Client: The site on Cmr5, a CRISPR type III-B protein, sets greasy helical surface beside charged side chains. How does a small binder cover the one while satisfying the other? Mine is a 65-residue minibinder.

Target: MLRSLEQERAKYAWECIQEVKEEGEELQKNYNSYVKKAPTLIQTNGLPNALAFYYNRRKREKAYELLYKHIADWNQVKRIRGDKEFLLWIVEDASSMDVFQVTGEVIALLNWMKRFAEAELKGEET

Starting binder: DNETREKIARYQQKISILVMILIDYLSGDSDIDDPKERRQEIQRAIQRIEILLEQLIREIKKLNQ

Backbone model:
Amino acid sequence: MLRSLEQERAKYAWECIQEVKEEGEELQKNYNSYVKKAPTLIQTNGLPNALAFYYNRRKREKAYELLYKHIADWNQVKRIRGDKEFLLWIVEDASSMDVFQVTGEVIALLNWMKRFAEAELKGEET
Amino acid sequence: DNETREKIARYQQKISILVMILIDYLSGDSDIDDPKERRQEIQRAIQRIEILLEQLIREIKKLNQ
Repeated sequence: MLRSLEQERAKYAWECIQEVKEEGEELQKNYNSYVKKAPTLIQTNGLPNALAFYYNRRKREKAYELLYKHIADWNQVKRIRGDKEFLLWIVEDASSMDVFQVTGEVIALLNWMKRFAEAELKGEET
Repeated sequence: DNETREKIARYQQKISILVMILIDYLSGDSDIDDPKERRQEIQRAIQRIEILLEQLIREIKKLNQ
């Protein structure tokens, strides 16, 4: 039985959030905050700059490492990008159309990830 | 000229990203374990930066003319 692209996107997003849920509360809160802001960061700064921001901070904050990994490992991104490291692909190989198409795939994924993160992860209470 | 300024912004962005990756390779924070492979990736990054810098300078000169 074939799944729709939306079903595959939701399934992958769920798996990403469950991986984060196994982490401590502080990491969950940080990831939740970051994934909620990611679509806006991408829309205002562009995907390359947003990815560079996450990549630059990945060794200092595991939440950024996981967010970068989850975005980079999404099959619809890899279908367009191939096996090259995401930022290197953007600077070395990607056309403007490639970046545009990948950006759409990333935002669509992030919308599901935000939804599941809000439901499953520890967040900031106010 | 908006087209020229947009090209400058794109070249600057690519150069910034490559420099960040190059520093990562040099500092030992790289995900590449093999020293020979890491040296090759460093050289490729330098060569790409040189090309992008030439393109950036060419576009900047257009604004100055």

Consultant: Initially, its first helix lies across the target's Pro48, Ala52, Leu87 and Val91, while its Asp24 and Asp31 pair with the target's Arg58 and Lys59. Every structure and binding outcome here is computed by a predictive model rather than measured.

Client: The opening round changes the binder by R10F, Q13M, R48K and Q55R. Gln13 packs against the target's Pro48 and Asn49, hydrogen bonding to the latter. Arg48 grazes the target's Val91 and Glu92; Arg10 and Gln55 have no stable partners. Does this reduce predicted affinity?

Consultant: No, predicted affinity increases, so this becomes the working design. Phe10 covers the target's Ser95, Ser96 and Val99, Met13 contacts its Pro48 and Ile90, and Lys48 forms a salt bridge with its Glu92. The binder's Arg55 stays idle, Lys14 gains a hydrogen bond to the target's Ala94 backbone, and Ile21 loosens from the target's Leu88. Burying more nonpolar surface plausibly helps, though the four changes share the credit.

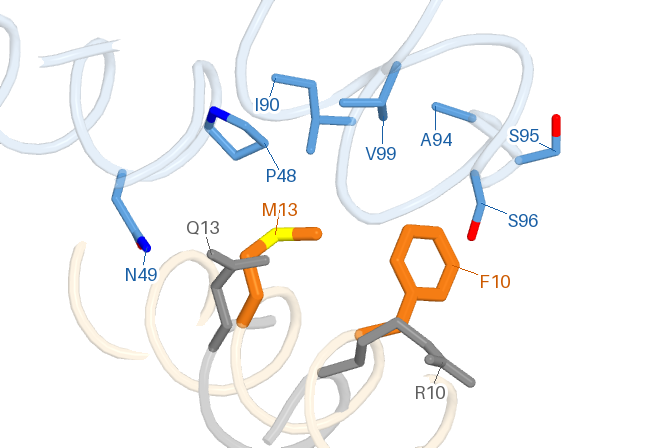
Q13M and R10F near the target's Pro48, Ile90 and Val99, with old side chains gray, new ones orange and target residues blue. In every panel, a dashed line is a polar contact in that particular model; some don't hold up in repeat predictions, and the text doesn't count them.

Client: Next come F10E, K14M, L18S and D24I. Phe10 and Lys14 have those new contacts, Lys14 and Leu18 rest on the target's Val91, and Asp24 pairs with its Arg58. Is the binder expected to stick better?

Consultant: No, predicted binding worsens, and no reliable placement emerges. Losing two nonpolar side chains and two charged ones could each contribute.

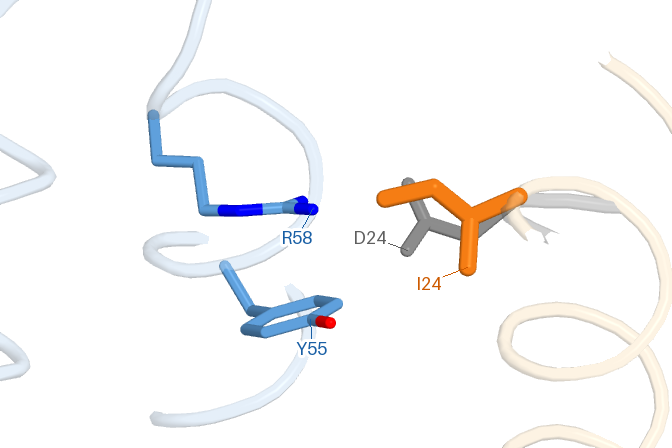
D24I, overlaid on the earlier pose, beside the target's Tyr55 and Arg58.

Client: Take M13S, L18K, S30G and K48R. Met13 touches the target's Pro48 and Ile90, Leu18 its Val91, Ser30 marginally its Arg58, and Lys48 its Glu92. Is this predicted to be the better binder?

Consultant: No, predicted worse, with an uncertain pose. Serine and lysine are probably poor replacements for greasy side chains facing greasy surface.

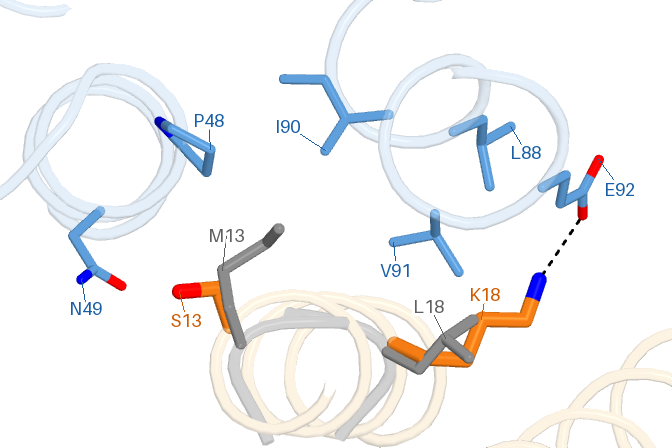
M13S and L18K near the target's Pro48, Ile90 and Val91.

Client: Give a verdict on F10W with I17F. Phe10 covers the target's Ser95, Ser96 and Val99; Ile17 nestles among its Pro48, Leu87 and Val91. Is modelled binding tighter, looser or the same?

Consultant: Much looser, the model predicts, and it cannot settle on an arrangement. Both replacements are hydrophobic but larger, so crowding is a reasonable suspicion.

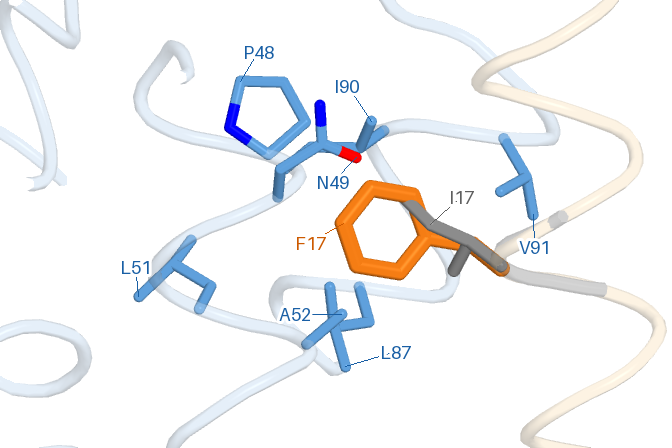
I17F, overlaid on the earlier pose, among the target's Pro48, Leu87 and Val91.

Client: Do F10N, K14E, I21L and D29S lower the predicted affinity? Phe10 lies by the target's Val99 and Lys14 bonds to its Ala94 backbone. Ile21 brushes its Leu87 and Leu88, and Asp29's backbone bonds to its Arg58.

Consultant: Yes, expected affinity drops sharply, leaving no trustworthy pose. Asparagine gives up the ring's surface, and glutamate cannot donate lysine's hydrogen bond; either might matter.

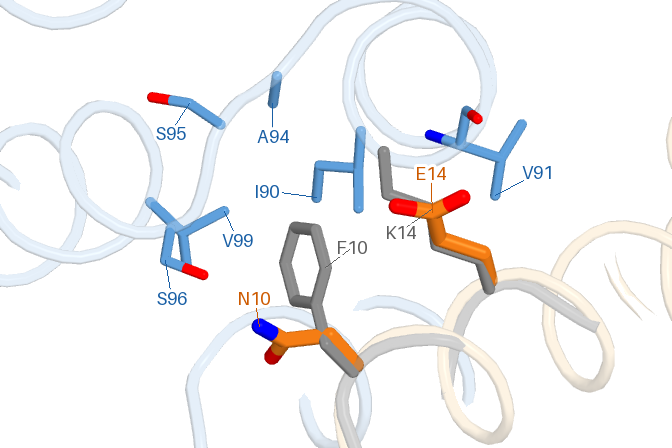
F10N and K14E, overlaid on the earlier pose, near the target's Val91, Ala94 and Val99.

Client: Would S30E with D31W improve the modelled grip? Ser30 and Asp31 only skim the target's Arg58 and Lys59, respectively.

Consultant: No, computed binding gets worse, and the placement is doubtful. Such faint original contacts do not explain the loss.

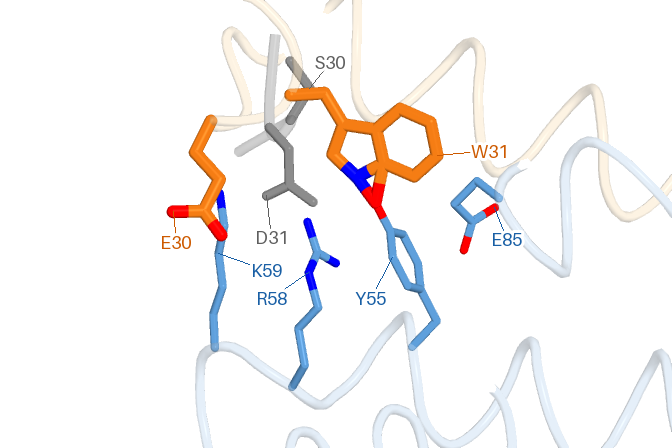
D31W and S30E near the target's Arg58 and Lys59.

Client: Consider I17Y with D24E. Ile17 sits against the target's Pro48, Leu87 and Val91, and Asp24 pairs with its Arg58. Does the prediction favor this variant?

Consultant: No, it is predicted far worse, with no dependable pose. A second aromatic at binder position 17 strengthens the suspicion of limited room, though the longer acid could also be responsible.

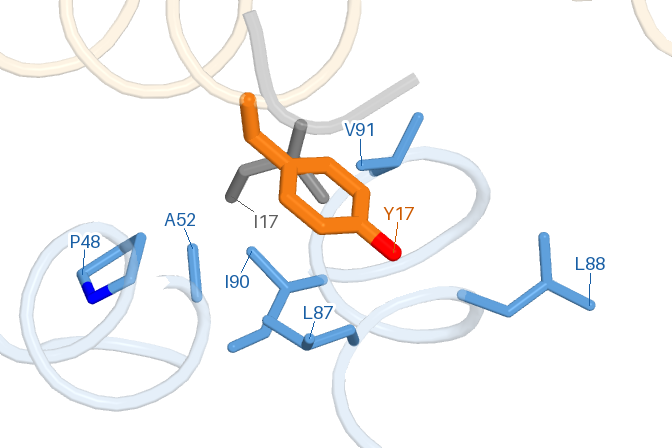
I17Y among the target's Pro48, Leu87 and Val91.

Client: What is the verdict on K14R with L18Q? Both old residues lean on the target's Val91, and Lys14 bonds to its Ala94 backbone.

Consultant: Far looser in the prediction, and the docking is unresolved. Arginine keeps the charge but changes the shape of the donor group, while glutamine puts an amide beside nonpolar surface. Either could spoil the fit.

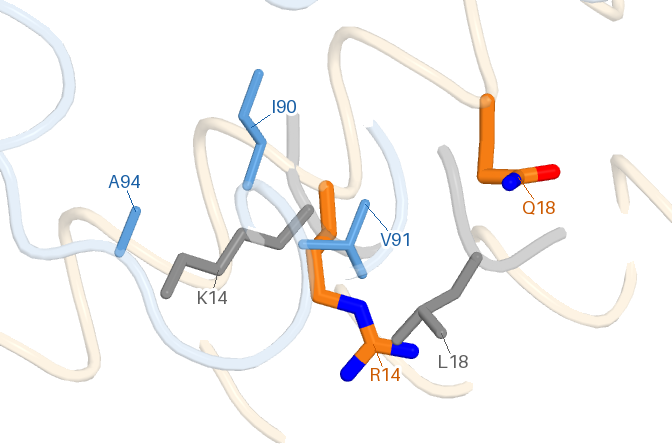
K14R and L18Q near the target's Ile90, Val91 and Ala94.

Client: Do M13K and K14I weaken computed binding? Met13 contacts the target's Pro48 and Ile90, and Lys14 its Val91 and Ala94.

Consultant: Yes, predicted affinity falls steeply, without a credible pose. Moving the charge one residue along likely places it against nonpolar surface and leaves the target's backbone without its donor.

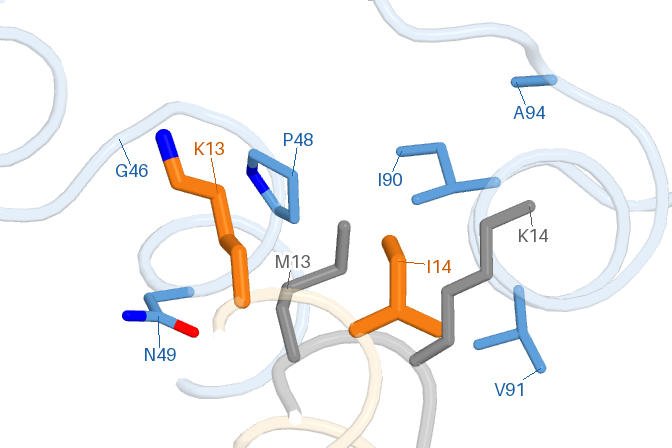
K14I and M13K near the target's Pro48, Ile90 and Ala94.

Client: Is K14H with R44L expected to hold the target better? Lys14 still engages the target's Val91 and Ala94, while Arg44, on the binder's second helix, forms a salt bridge with the target's Glu92.

Consultant: No, modelled binding is much worse and the arrangement unclear. Histidine is shorter than lysine and mostly neutral, and leucine cannot form a salt bridge, so both polar links may go.

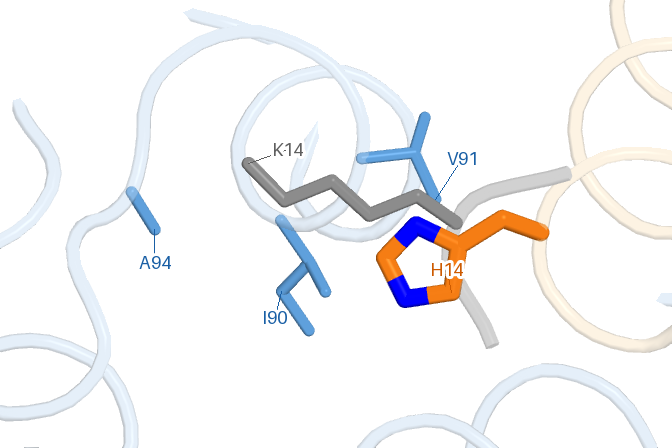
K14H near the target's Ile90, Val91 and Ala94.

Client: Is D29Q with R44M predicted to bind better? Asp29's backbone bonds to the target's Arg58, and Arg44 pairs with its Glu92.

Consultant: No, predicted worse. Gln29 keeps the backbone bond, but Met44 finds no lasting partner. The missing salt bridge is the likelier cause, although it is not tested alone.

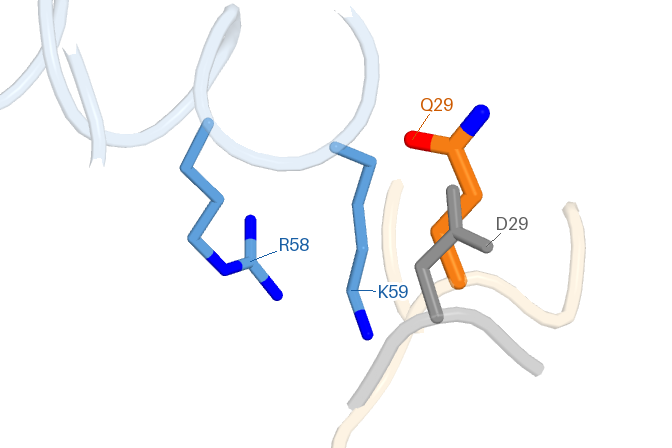
D29Q beside the target's Arg58 and Lys59.

Client: Now G28T with L52I, where neither old residue has a steady target contact. Is predicted binding tighter, looser or unchanged?

Consultant: Much tighter, the model predicts, and both changes enter the working design. Thr28 hydrogen bonds to the target's Lys59, Ile52 packs against its Glu92, and Lys14 adds a bond to its Val91 backbone. The binder's Asp29 releases the target's Arg58, and its Lys48 releases Glu92. New contacts on both helices may seat the binder better, but their shares cannot be separated.

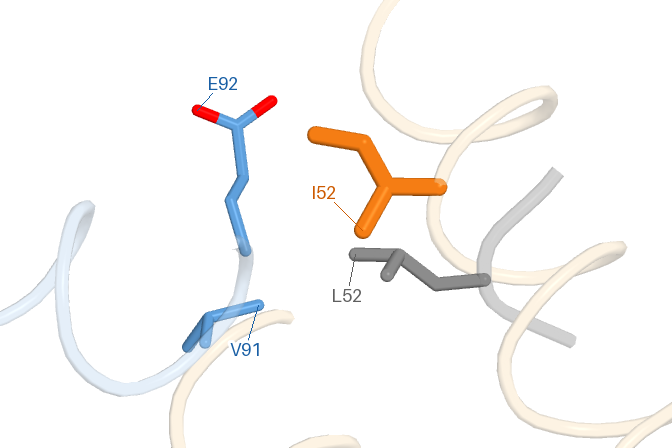
L52I near the target's Val91 and Glu92, with the old binder overlaid on the new pose.

Client: Are K14H, I52A, R55F and L56M expected to cost affinity? Lys14 now bonds to the backbone of the target's Ile90, Val91 and Ala94. Ile52 rests on the target's Glu92, which Arg55 grazes, and Leu56 brushes its Val91.

Consultant: Yes, a large predicted loss, with no convincing placement. Lysine's ammonium group suits the exposed carbonyls at a target helix's end, which histidine may not reach. Alanine also offers less packing surface.

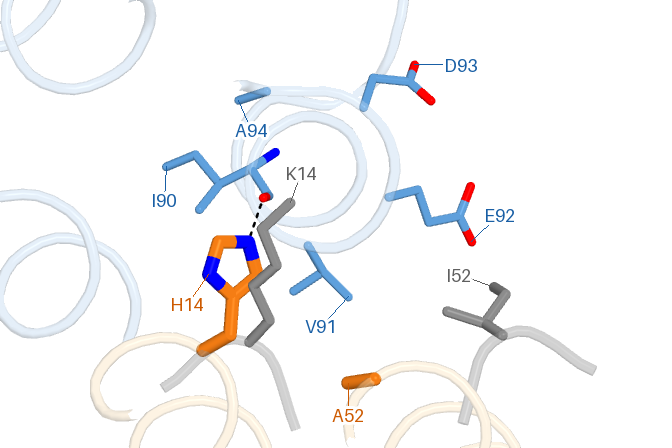
K14H and I52A near the target's Ile90, Val91, Glu92 and Ala94.

Client: Would M20Y with D24N strengthen modelled binding? Met20 lies on the target's Ala52 and Tyr55, and Asp24 pairs with its Arg58.

Consultant: No, predicted binding is far worse. Tyr20 touches the target's Ala52 and bonds to its Asn56 and Arg57, Asn24 bonds to its Asn56 backbone, and Asp31 pairs with its Lys59. But the salt bridge at binder position 24 disappears, as do links from Lys14, Ile17 and Thr28 to the target's Val91 backbone, Leu87 and Lys59, respectively. The bulkier ring and lost charge may shift the helix.

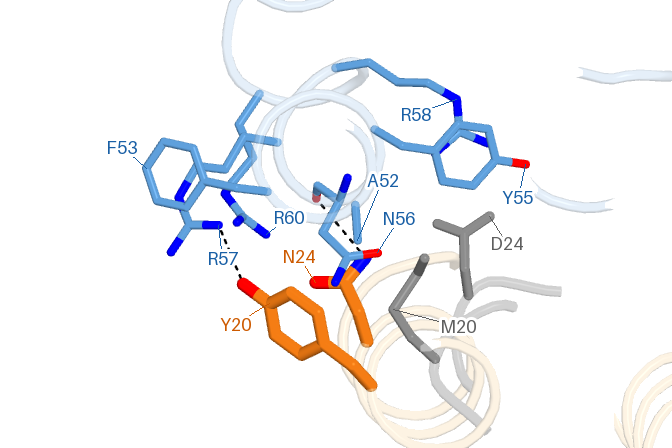
M20Y and D24N near the target's Ala52, Asn56, Arg57 and Arg58.

Client: Are K14S, M20F, I52K and L56A together predicted to be an improvement? Lys14 holds the target's backbone around Val91, which Leu56 skims. Met20 covers the target's Ala52 and Tyr55, and Ile52 meets its Glu92.

Consultant: No, predicted far worse, with the pose undetermined. Serine is probably too short to replace Lys14, and another ring at binder position 20 may crowd the interface.

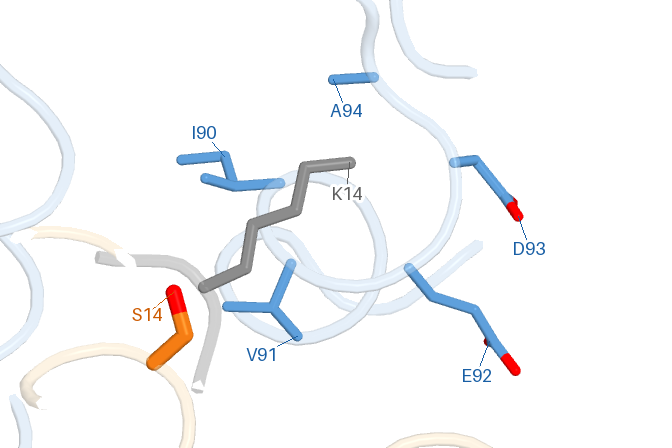
K14S near the target's Ile90, Val91 and Ala94.

Client: Your verdict on M20V with D29A? Met20 contacts the target's Ala52 and Tyr55, while Asp29 now has no stable partner.

Consultant: Tighter in the prediction, so the working design takes both. Val20 touches just the target's Ala52, and Ala29 remains free. The binder's Ile21 regains the target's Leu88, while Asp24 adds a hydrogen bond to the target's Tyr55 and a salt bridge to its Lys59. A smaller residue at binder position 20 may let its neighbors approach, consistent with both aromatic results, though D29A could contribute.

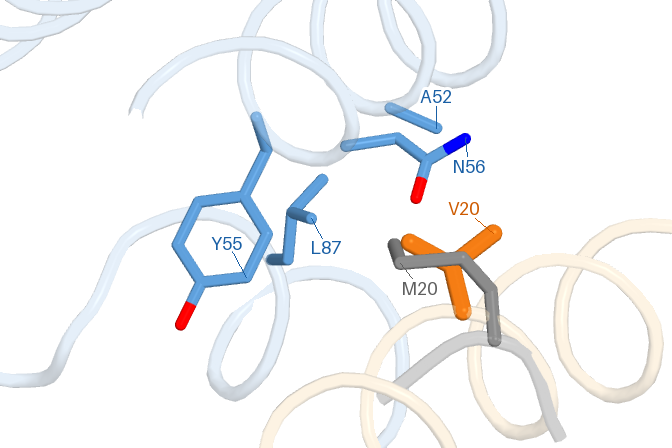
M20V near the target's Ala52, Tyr55 and Leu87.

Client: Do A9G, D24S, Y25D and I51R reduce computed affinity? Asp24 engages the target's Tyr55, Arg58 and Lys59, Tyr25 grazes its Leu88, and Ala9 and Ile51 have no steady contacts.

Consultant: Yes, predicted affinity decreases. Ser24 still touches the target's Tyr55 and bonds to its Arg58, but both salt bridges vanish. Arg51 pairs with the target's Glu92, Asp25 brushes its Tyr55, and Gly9 stays free. The binder's Lys14, Ile21 and Thr28 each lose a contact. The new salt bridge apparently cannot compensate, and glycine may also weaken the helix.

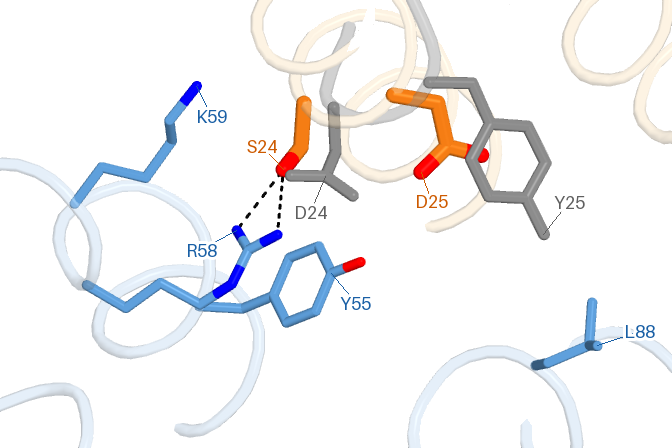
D24S and Y25D near the target's Tyr55, Arg58, Lys59 and Leu88.

Client: Which design comes out best overall?

Consultant: The one carrying R10F, Q13M, M20V, G28T, D29A, R48K, L52I and Q55R. It is predicted to bind far better than the start, with a confidently modelled interface.

Final binder: DNETREKIAFYQMKISILVVILIDYLSTASDIDDPKERRQEIQRAIQKIEIILERLIREIKKLNQ

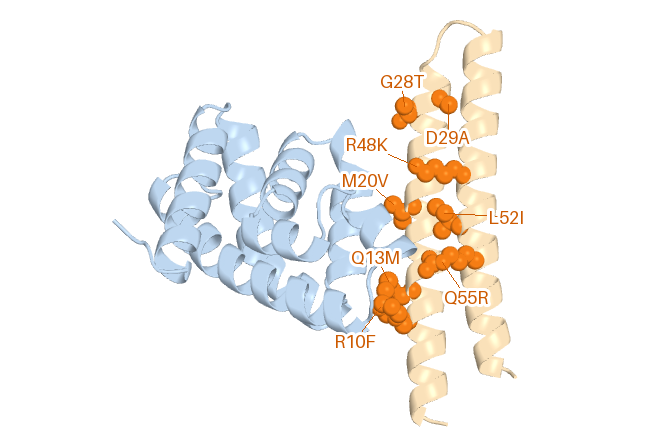
The whole final complex, with the target pale blue, the binder pale orange and side chains that differ from the start as orange spheres.

Client: What does this target want from a binder?

Consultant: The predictions favor a nonpolar stripe along the first helix: Phe10 by the target's Val99, Met13 on its Pro48 and Ile90, Ile17, Leu18 and Ile21 across its Leu87, Leu88 and Val91, and compact Val20 on its Ala52. They favor Lys14 for the target's backbone at Ile90, Val91 and Ala94, acidic Asp24 for its Tyr55, Arg58 and Lys59, and Thr28's hydroxyl for that same lysine. On the second helix, they favor Ile52 against the target's Glu92.

They disfavor aromatics at binder positions 17 and 20, polar replacements at 10, 13 and 18, and exchanging Lys14, Asp24 or Arg44. Since every change comes with others, each preference is an inference from combinations.